# Mutating a minibinder against YbaB

The target was the DNA-binding protein YbaB from Pseudonocardiaceae.

Target sequence: MNGDVLDPDAARERLAAWRERAEQVAANTQAMSERINEVKVSASDPQGLAEVTVDSTGSLVDLRLTDEIKRKAPAVVARAVMTALGLARNQAADRSQEIVTDTLGADSAAGREIAQRLGDRLRSGPAAEEPATPARRPPDDDEDYDVTSDFRS

Starting binder sequence: MSRSRRSRKSSLYLDIFDAIFRNLFRQFRKENDDDIPEREAREILREIRRRAVKKLEKEEKRRRR

Co-folded model of the target and the binder:
């Protein structure tokens, strides 16, 4: 893009408007992400053996078993837990998608990309490990911002 | 040097942030028919992203207590 012919006053005005819009979008994005991070859902297996609660990352944050487990083989109980977990993760994904759609609109390309990432994360479950080793706080903040990288040059 | 290990929530936030801003910048270019000061427009986004990352790092420290 050859920009050396831009009118300086017009360019300054466009950059000011761009900054204002980008700041507003950043604030809305932070608010949306906070709403997503507060999502917590519970689901039970169809036999009523287990109730699972997951957070917005699909991590198990609560598990309750009923007295019915005493009459079931351990493998049956384990399967009930996994079923409830899958149901809870699906509901968490749905709830998060609603927040994205409410914030960005149903026709948003960014919204569709985000919804895909949320679903993938939740269906994968916690492939993540326990919290990282505390001594591992390298400065990720020096990474390149890749929003503009779709230009190649 | 070791790789960074962000929480799942912080990593998700940055993914959301980057997707939204990629689309926003693409729209901005289209609306201005590529007649924009692109270097400066990108630097504004980098500044905003650096602030977002810094906020996440502070928030993670408070939660870990």
């Amino acid at each position: 893009m050859n920009g050396d012919v831009l009118d300086p006053d017009a360019a300054r005005e466009r950059l000011a408007a761009w900054r204002e819009r980008a700041e507003q979008v950043a604030a809305n994005t932070q608010a949306m992400s906070e709403r997503i991070n507060e999502v917590k859902v519970s689901a039970s297996d169809p036999q009523g053996l287990a109730e699972v609660t997951v957070d917005s990352t699909g991590s198990l944050v609560d598990l309750r078993l009923t007295d019915e487990i005493k009459r079931k083989a351990p493998a049956v109980v384990a399967r009930a837990v996994m079923t409830a977990l899958g149901l809870a993760r699906n509901q968490a994904a749905d709830r998060s998608q609603e927040i994205v759609t409410d914030t960005l609109g149903a026709d948003s390309a960014a919204g569709r990309e985000i919804a895909q990432r949320l679903g993938d994360r939740l269906r994968s479950g916690p492939a993540a490990e326990e919290p990282a080793t505390p001594a591992r706080r390298p400065p990720d903040d020096d990474e390149d911002y890749d929003v503009t990288s779709d230009f190649r040059s | 040097m070791s790789r960074s290990r962000r929480s799942r929530k912080s990593s998700l936030y940055l993914d959301i942030f980057d997707a939204i801003f990629r689309n926003l910048f693409r729209q901005f270019r289209k609306e201005n028919d590529d007649d924009i000061p692109e270097r400066e427009a990108r630097e504004i986004l980098r500044e905003i992203r650096r602030r977002a990352v810094k906020k996440l790092e502070k928030e993670e420290k408070r939660r870990r207590r």

All structures and changes in binding described here were computed from modelled interfaces, and none was measured.

## The first helix and the connecting loop

The first mutant carried Ile16→Met in the binder's first helix, where isoleucine had rested against target Ile114. It was a better predicted binder than the starting design and became the baseline. Methionine kept that contact and also reached target Met32, Ser33 and Ile36. Its longer, unbranched side chain probably covered more of this largely nonpolar patch, outweighing some contact lost elsewhere with target Trp18 and Leu15.

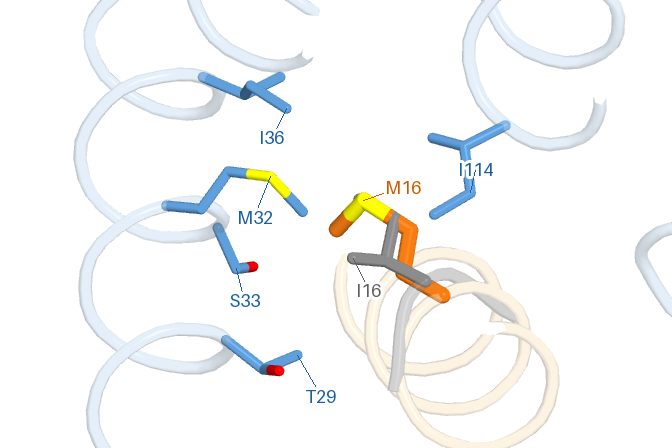
Ile16→Met near target Met32, Ser33, Ile36 and Ile114, with the old side chain in gray, the new one in orange and target residues in blue. Throughout, dashed lines are the polar contacts of just the one model drawn; some don't hold up in repeat predictions, and the text doesn't count them.

Lys9→Gln, earlier in the same helix, replaced a lysine that lay against target Asn37 and Thr57. Predicted binding was about the same, and the baseline stayed. Glutamine met the same residues, although the binder moved and its Glu31 lost a salt bridge to target Arg21. These uncharged polar neighbors apparently did not require a positive charge.

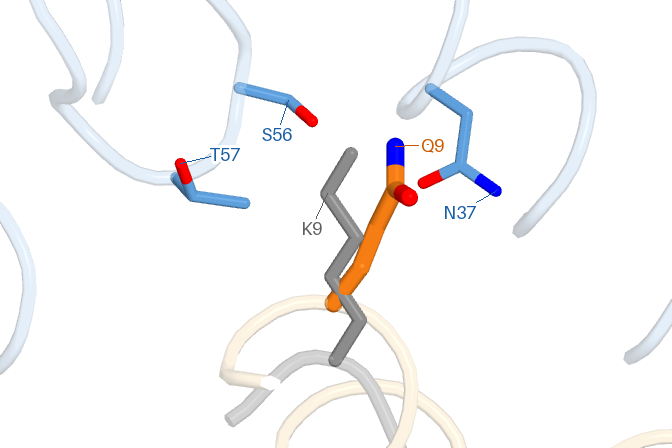
Lys9→Gln beside target Asn37, Ser56 and Thr57.

In the loop between the binder's helices, Ile36→Ala shortened a side chain that touched target Arg14 and Leu15. The mutant was a comparable predicted binder and was not kept. Alanine made no lasting contact, but the binder settled differently, bringing its Phe25 against target Trp18 and its Asn32 into a hydrogen bond with target Arg14. Those gains may have offset the loss.

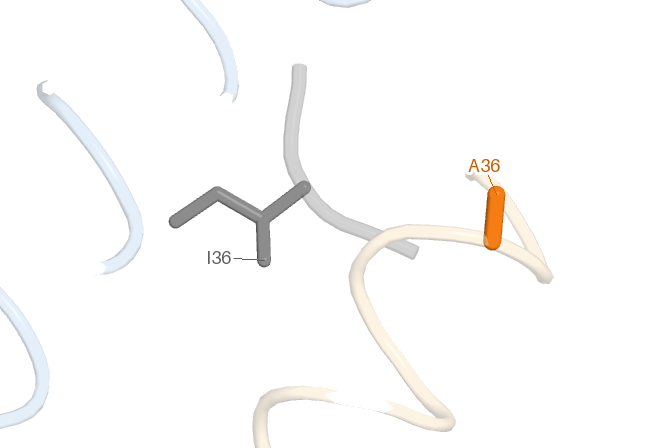
Ile36→Ala, with the old binder overlaid on the new pose and no target residue near enough to draw.

Asp18→Met changed a first-helix residue that had no consistent contact with the target. This was a poorer predicted binder and was dropped. Methionine found no steady partner either, so direct contacts did not explain the result. The binder did move: its Lys9 and Ile36 lost contacts, and its Glu59 approached the like-charged target Glu34, any of which might have contributed.

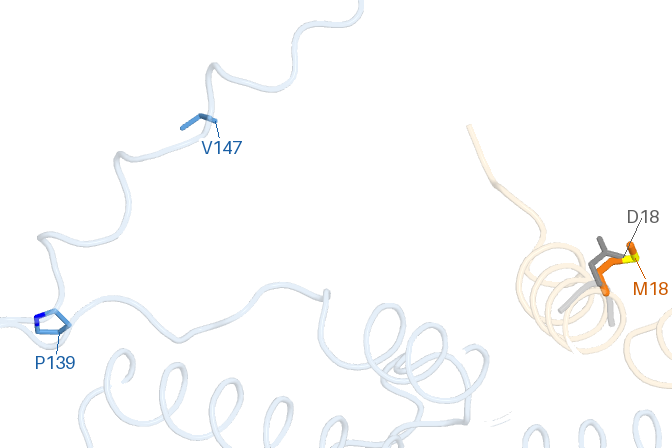
Asp18→Met with target Pro139 and Val147.

## Around target Trp18

Phe25→Tyr added a hydroxyl to a first-helix ring that only grazed target Trp18. Predicted binding was essentially unchanged, so the baseline stood. Tyrosine leaned against target Trp18 and Val147, while the binder's loop lost contacts with target Arg14 and Leu15. The gain in one place may have cancelled the loss in the other.

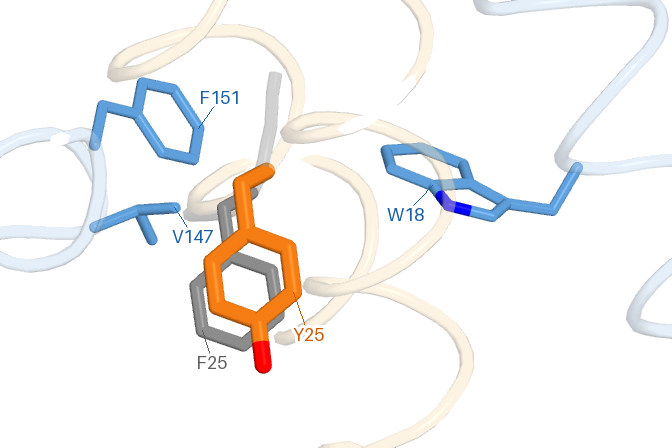
Phe25→Tyr with target Trp18, Val147 and Phe151.

In the second helix, Arg42→Ile replaced an arginine that had just brushed target Phe151. The result was an equivalent predicted binder, which was not adopted. Isoleucine had no regular contact with the target, suggesting that the arginine's faint touch had been worth little.

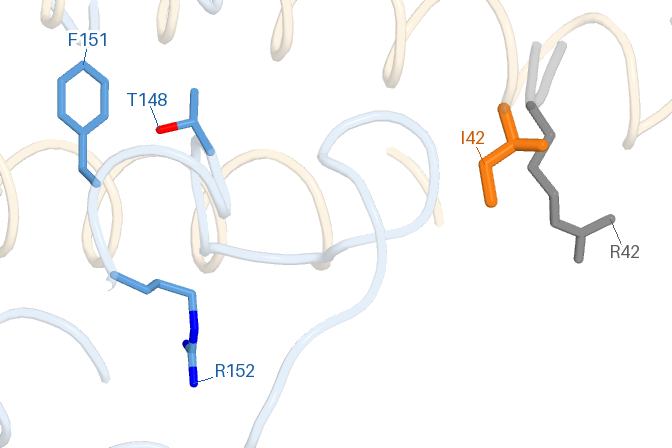
Arg42→Ile with target Thr148, Phe151 and Arg152.

Ile36→Val took a single carbon from the loop residue that touched target Arg14 and Leu15. This mutant was neither a better nor a poorer predicted binder, and isoleucine stayed. Valine retained Arg14 but not Leu15, and binder Phe25 gained contact with target Trp18. Together with the alanine mutant, this suggested that bulk here was dispensable.

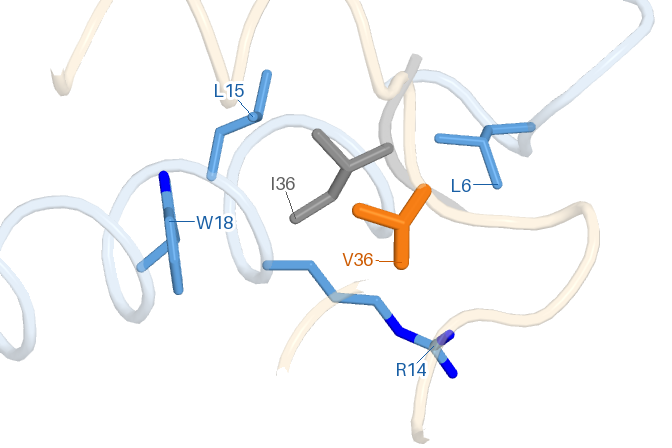
Ile36→Val with target Leu6, Arg14, Leu15 and Trp18.

Ala41→Met enlarged a second-helix residue that sat against target Trp18 and hydrogen-bonded to it through the backbone. Predicted binding held level, and the mutation was set aside. Methionine preserved both interactions without adding a partner, while the binder repositioned and its Phe17 left target Ala26 and Thr29. A backbone hydrogen bond needs no particular side chain, which may explain the tolerance.

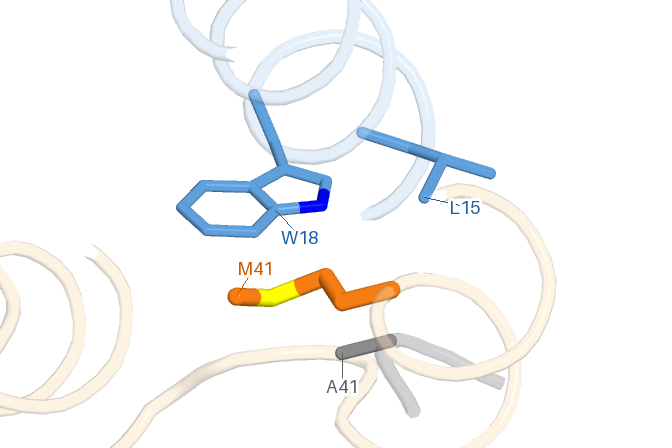
Ala41→Met beside target Leu15 and Trp18.

## Charged and nonpolar contacts along the helices

Arg22→Asn, in the first helix, replaced an arginine that formed a salt bridge with target Glu113. The mutant was a poorer predicted binder, and arginine was retained. Asparagine touched target Phe151 instead; elsewhere, binder Ile20 lost contact with target Leu104, and binder Gln27 lost its hydrogen bond to target Arg21. A short, neutral amide cannot replace an ion pair, and that was probably part of the cost.

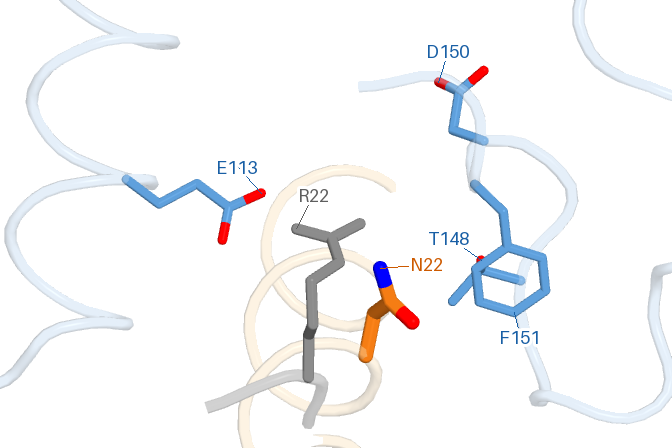
Arg22→Asn with target Glu113, Asp150 and Phe151.

Arg51→Phe put an aromatic ring in the second helix, where arginine had paired with target Glu23. It was a far poorer predicted binder and was rejected. Phenylalanine lay against Glu23 but could not balance its charge. The binder also shifted, rearranging the contacts of its Phe17, Ile20 and Phe21 on the other helix. The salt bridge may therefore have helped to position the whole binder.

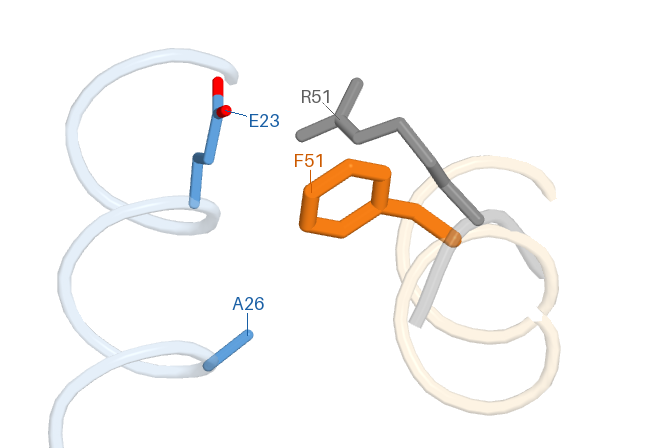
Arg51→Phe near target Glu23 and Ala26, with the old binder overlaid on the new pose.

Phe28→Leu exchanged a first-helix ring that rested on target Trp18 for an aliphatic side chain. The model gave a similar predicted binder, leaving the baseline as it was. Leucine still met Trp18, though binder Glu31 lost its salt bridge to target Arg21. Nonpolar contact seemed sufficient here, with no need for a ring.

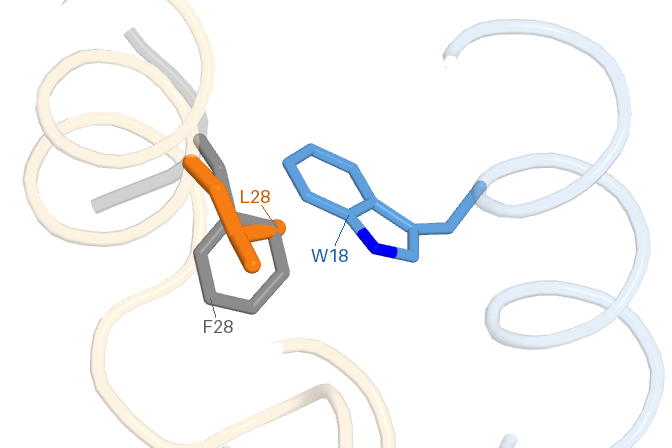
Phe28→Leu beside target Trp18.

Leu12→Gln placed a polar side chain in the first helix, where leucine had touched target Leu118. This mutant was a better predicted binder and became the baseline, now carrying both Met16 and Gln12. Glutamine kept the Leu118 contact, while binder Arg8 lost touch with target Pro126 and binder Lys55 lost a hydrogen bond to target Gln30. These contacts did not explain the gain, though an amide may suit a site bordered by polar residues such as target Ser56 and Thr57.

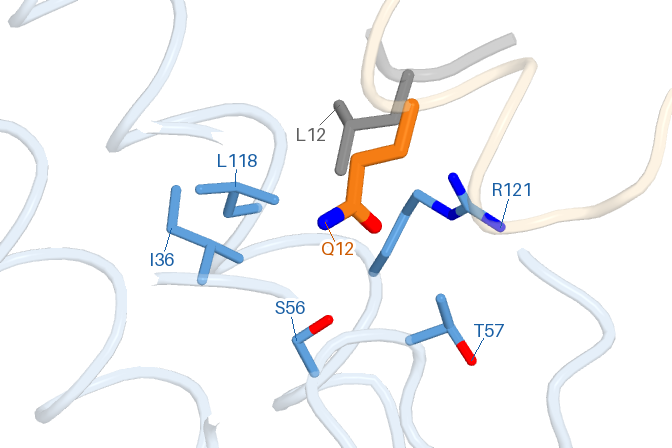
Leu12→Gln with target Ser56, Thr57, Leu118 and Arg121.

Ile44→Phe enlarged a second-helix residue nestled among target Leu15, Trp18 and Arg19. Compared with the new baseline it was a poorer predicted binder, and it was discarded. The ring kept Arg19 but traded Leu15 and Trp18 for target Ala22 and Glu23. The binder moved, and its Glu47 lost a salt bridge to target Arg19. Phenylalanine was probably too large for the niche that isoleucine had filled.

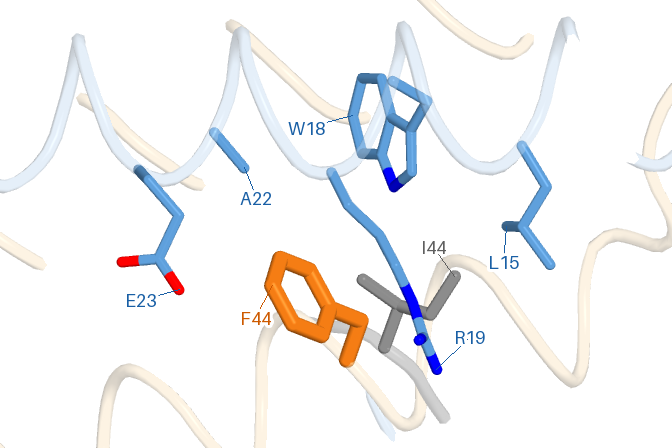
Ile44→Phe among target Leu15, Trp18, Arg19, Ala22 and Glu23.

Phe17→Leu reduced a first-helix side chain that covered target Ala26 and Thr29. Predicted binding showed no clear change, so phenylalanine stayed. Leucine covered the same residues, and binder Asn23 gained a hydrogen bond to target Glu113. Either hydrophobic side chain seemed adequate over these small residues.

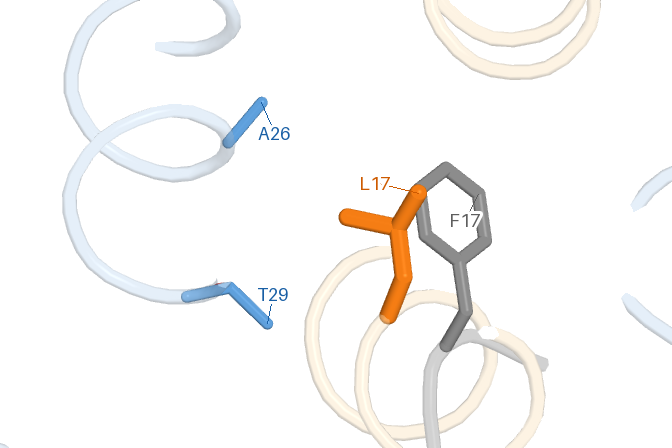
Phe17→Leu beside target Ala26 and Thr29.

## Acidic residues facing the target's N-terminal region

In the loop, Asp35→Trp replaced an aspartate that touched target Arg14 and formed a salt bridge with it. As a predicted binder the mutant was on a par with the baseline, and it was not carried forward. Tryptophan spread across target Leu6, Ala11 and Arg14. The binder shifted, and its Gln12 gained a hydrogen bond to target Ser56. The new contacts plausibly compensated for the missing ion pair.

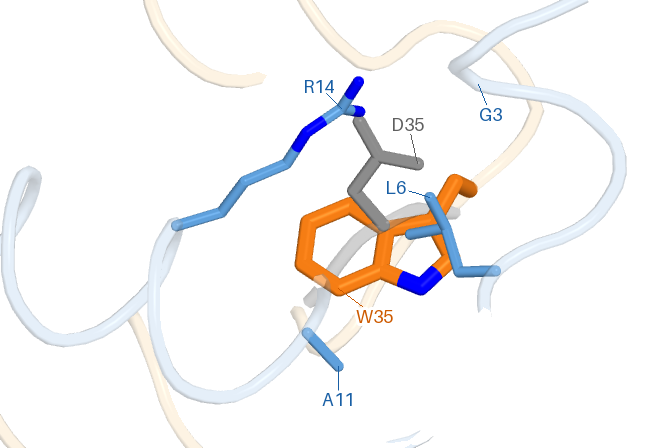
Asp35→Trp with target Leu6, Ala11 and Arg14.

Glu47→Tyr changed the second-helix glutamate that paired with target Arg19. This was a similar predicted binder, and the baseline remained. Tyrosine only skimmed Arg19, while binder Gln12 hydrogen-bonded to target Ser56 and binder Phe25 met target Phe151. Either the salt bridge had contributed little or these gains made up for it.

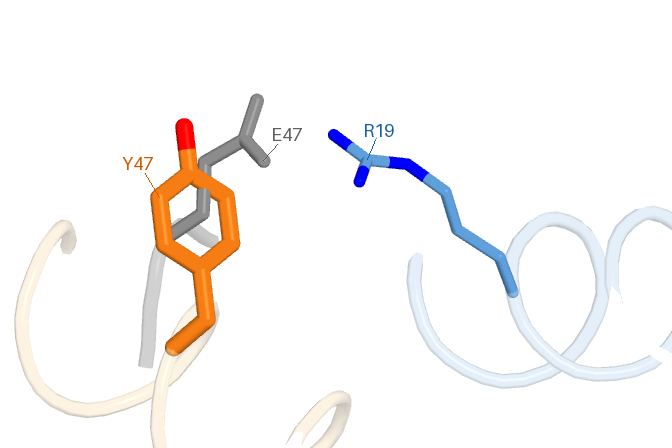
Glu47→Tyr beside target Arg19.

Glu40→Met replaced a second-helix glutamate that made only marginal contact with target Leu15. Predicted binding did not move appreciably, and the mutation was left out. Methionine sat more fully against Leu15, a reasonable nonpolar match, but the added contact was apparently too small to matter.

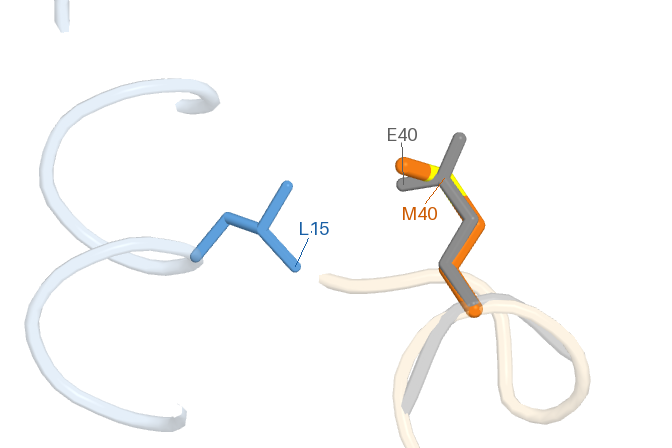
Glu40→Met beside target Leu15, with the old binder overlaid on the new pose.

## The interface as a whole

The best design combined Ile16→Met and Leu12→Gln. It was a better predicted binder than the starting design, and its interface was modelled with confidence.

Final binder sequence: MSRSRRSRKSSQYLDMFDAIFRNLFRQFRKENDDDIPEREAREILREIRRRAVKKLEKEEKRRRR

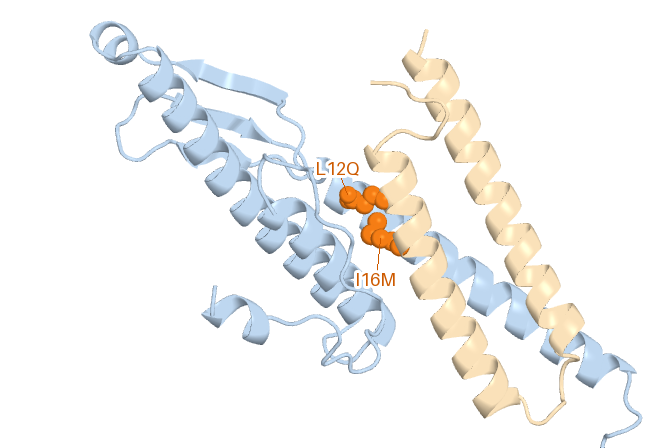
The final complex, with the target in pale blue, the binder in pale orange and the mutated side chains as orange spheres.

The predictions favored a band of hydrophobic side chains against the target's helices. At binder position 16 they preferred methionine to isoleucine, probably because it spanned target Met32, Ser33, Ile36 and Ile114. At position 44 they preferred compact isoleucine against target Leu15, Trp18 and Arg19. Binder Tyr13, Ile20, Phe21, Leu24, Leu45 and Ile48 continued this band but were never varied. Positions 17 and 28 accepted either phenylalanine or leucine, while position 12, beside target Leu118, did better with polar glutamine than with leucine.

Among the charges, the predictions favored arginine at binder position 51, opposite target Glu23, and at position 22, opposite target Glu113. The salt bridges from binder Asp35 and Glu47 could each be given up without a clear penalty, and positions 9, 25, 36, 40, 41 and 42 tolerated the substitutions tried.

The changes to avoid, according to the model, were an uncharged replacement for Arg22 or especially Arg51, a bulky ring at position 44, and methionine in place of Asp18, even though that binder residue made no steady contact. Extra nonpolar contact at the edges of the interface was not enough by itself to improve predicted binding.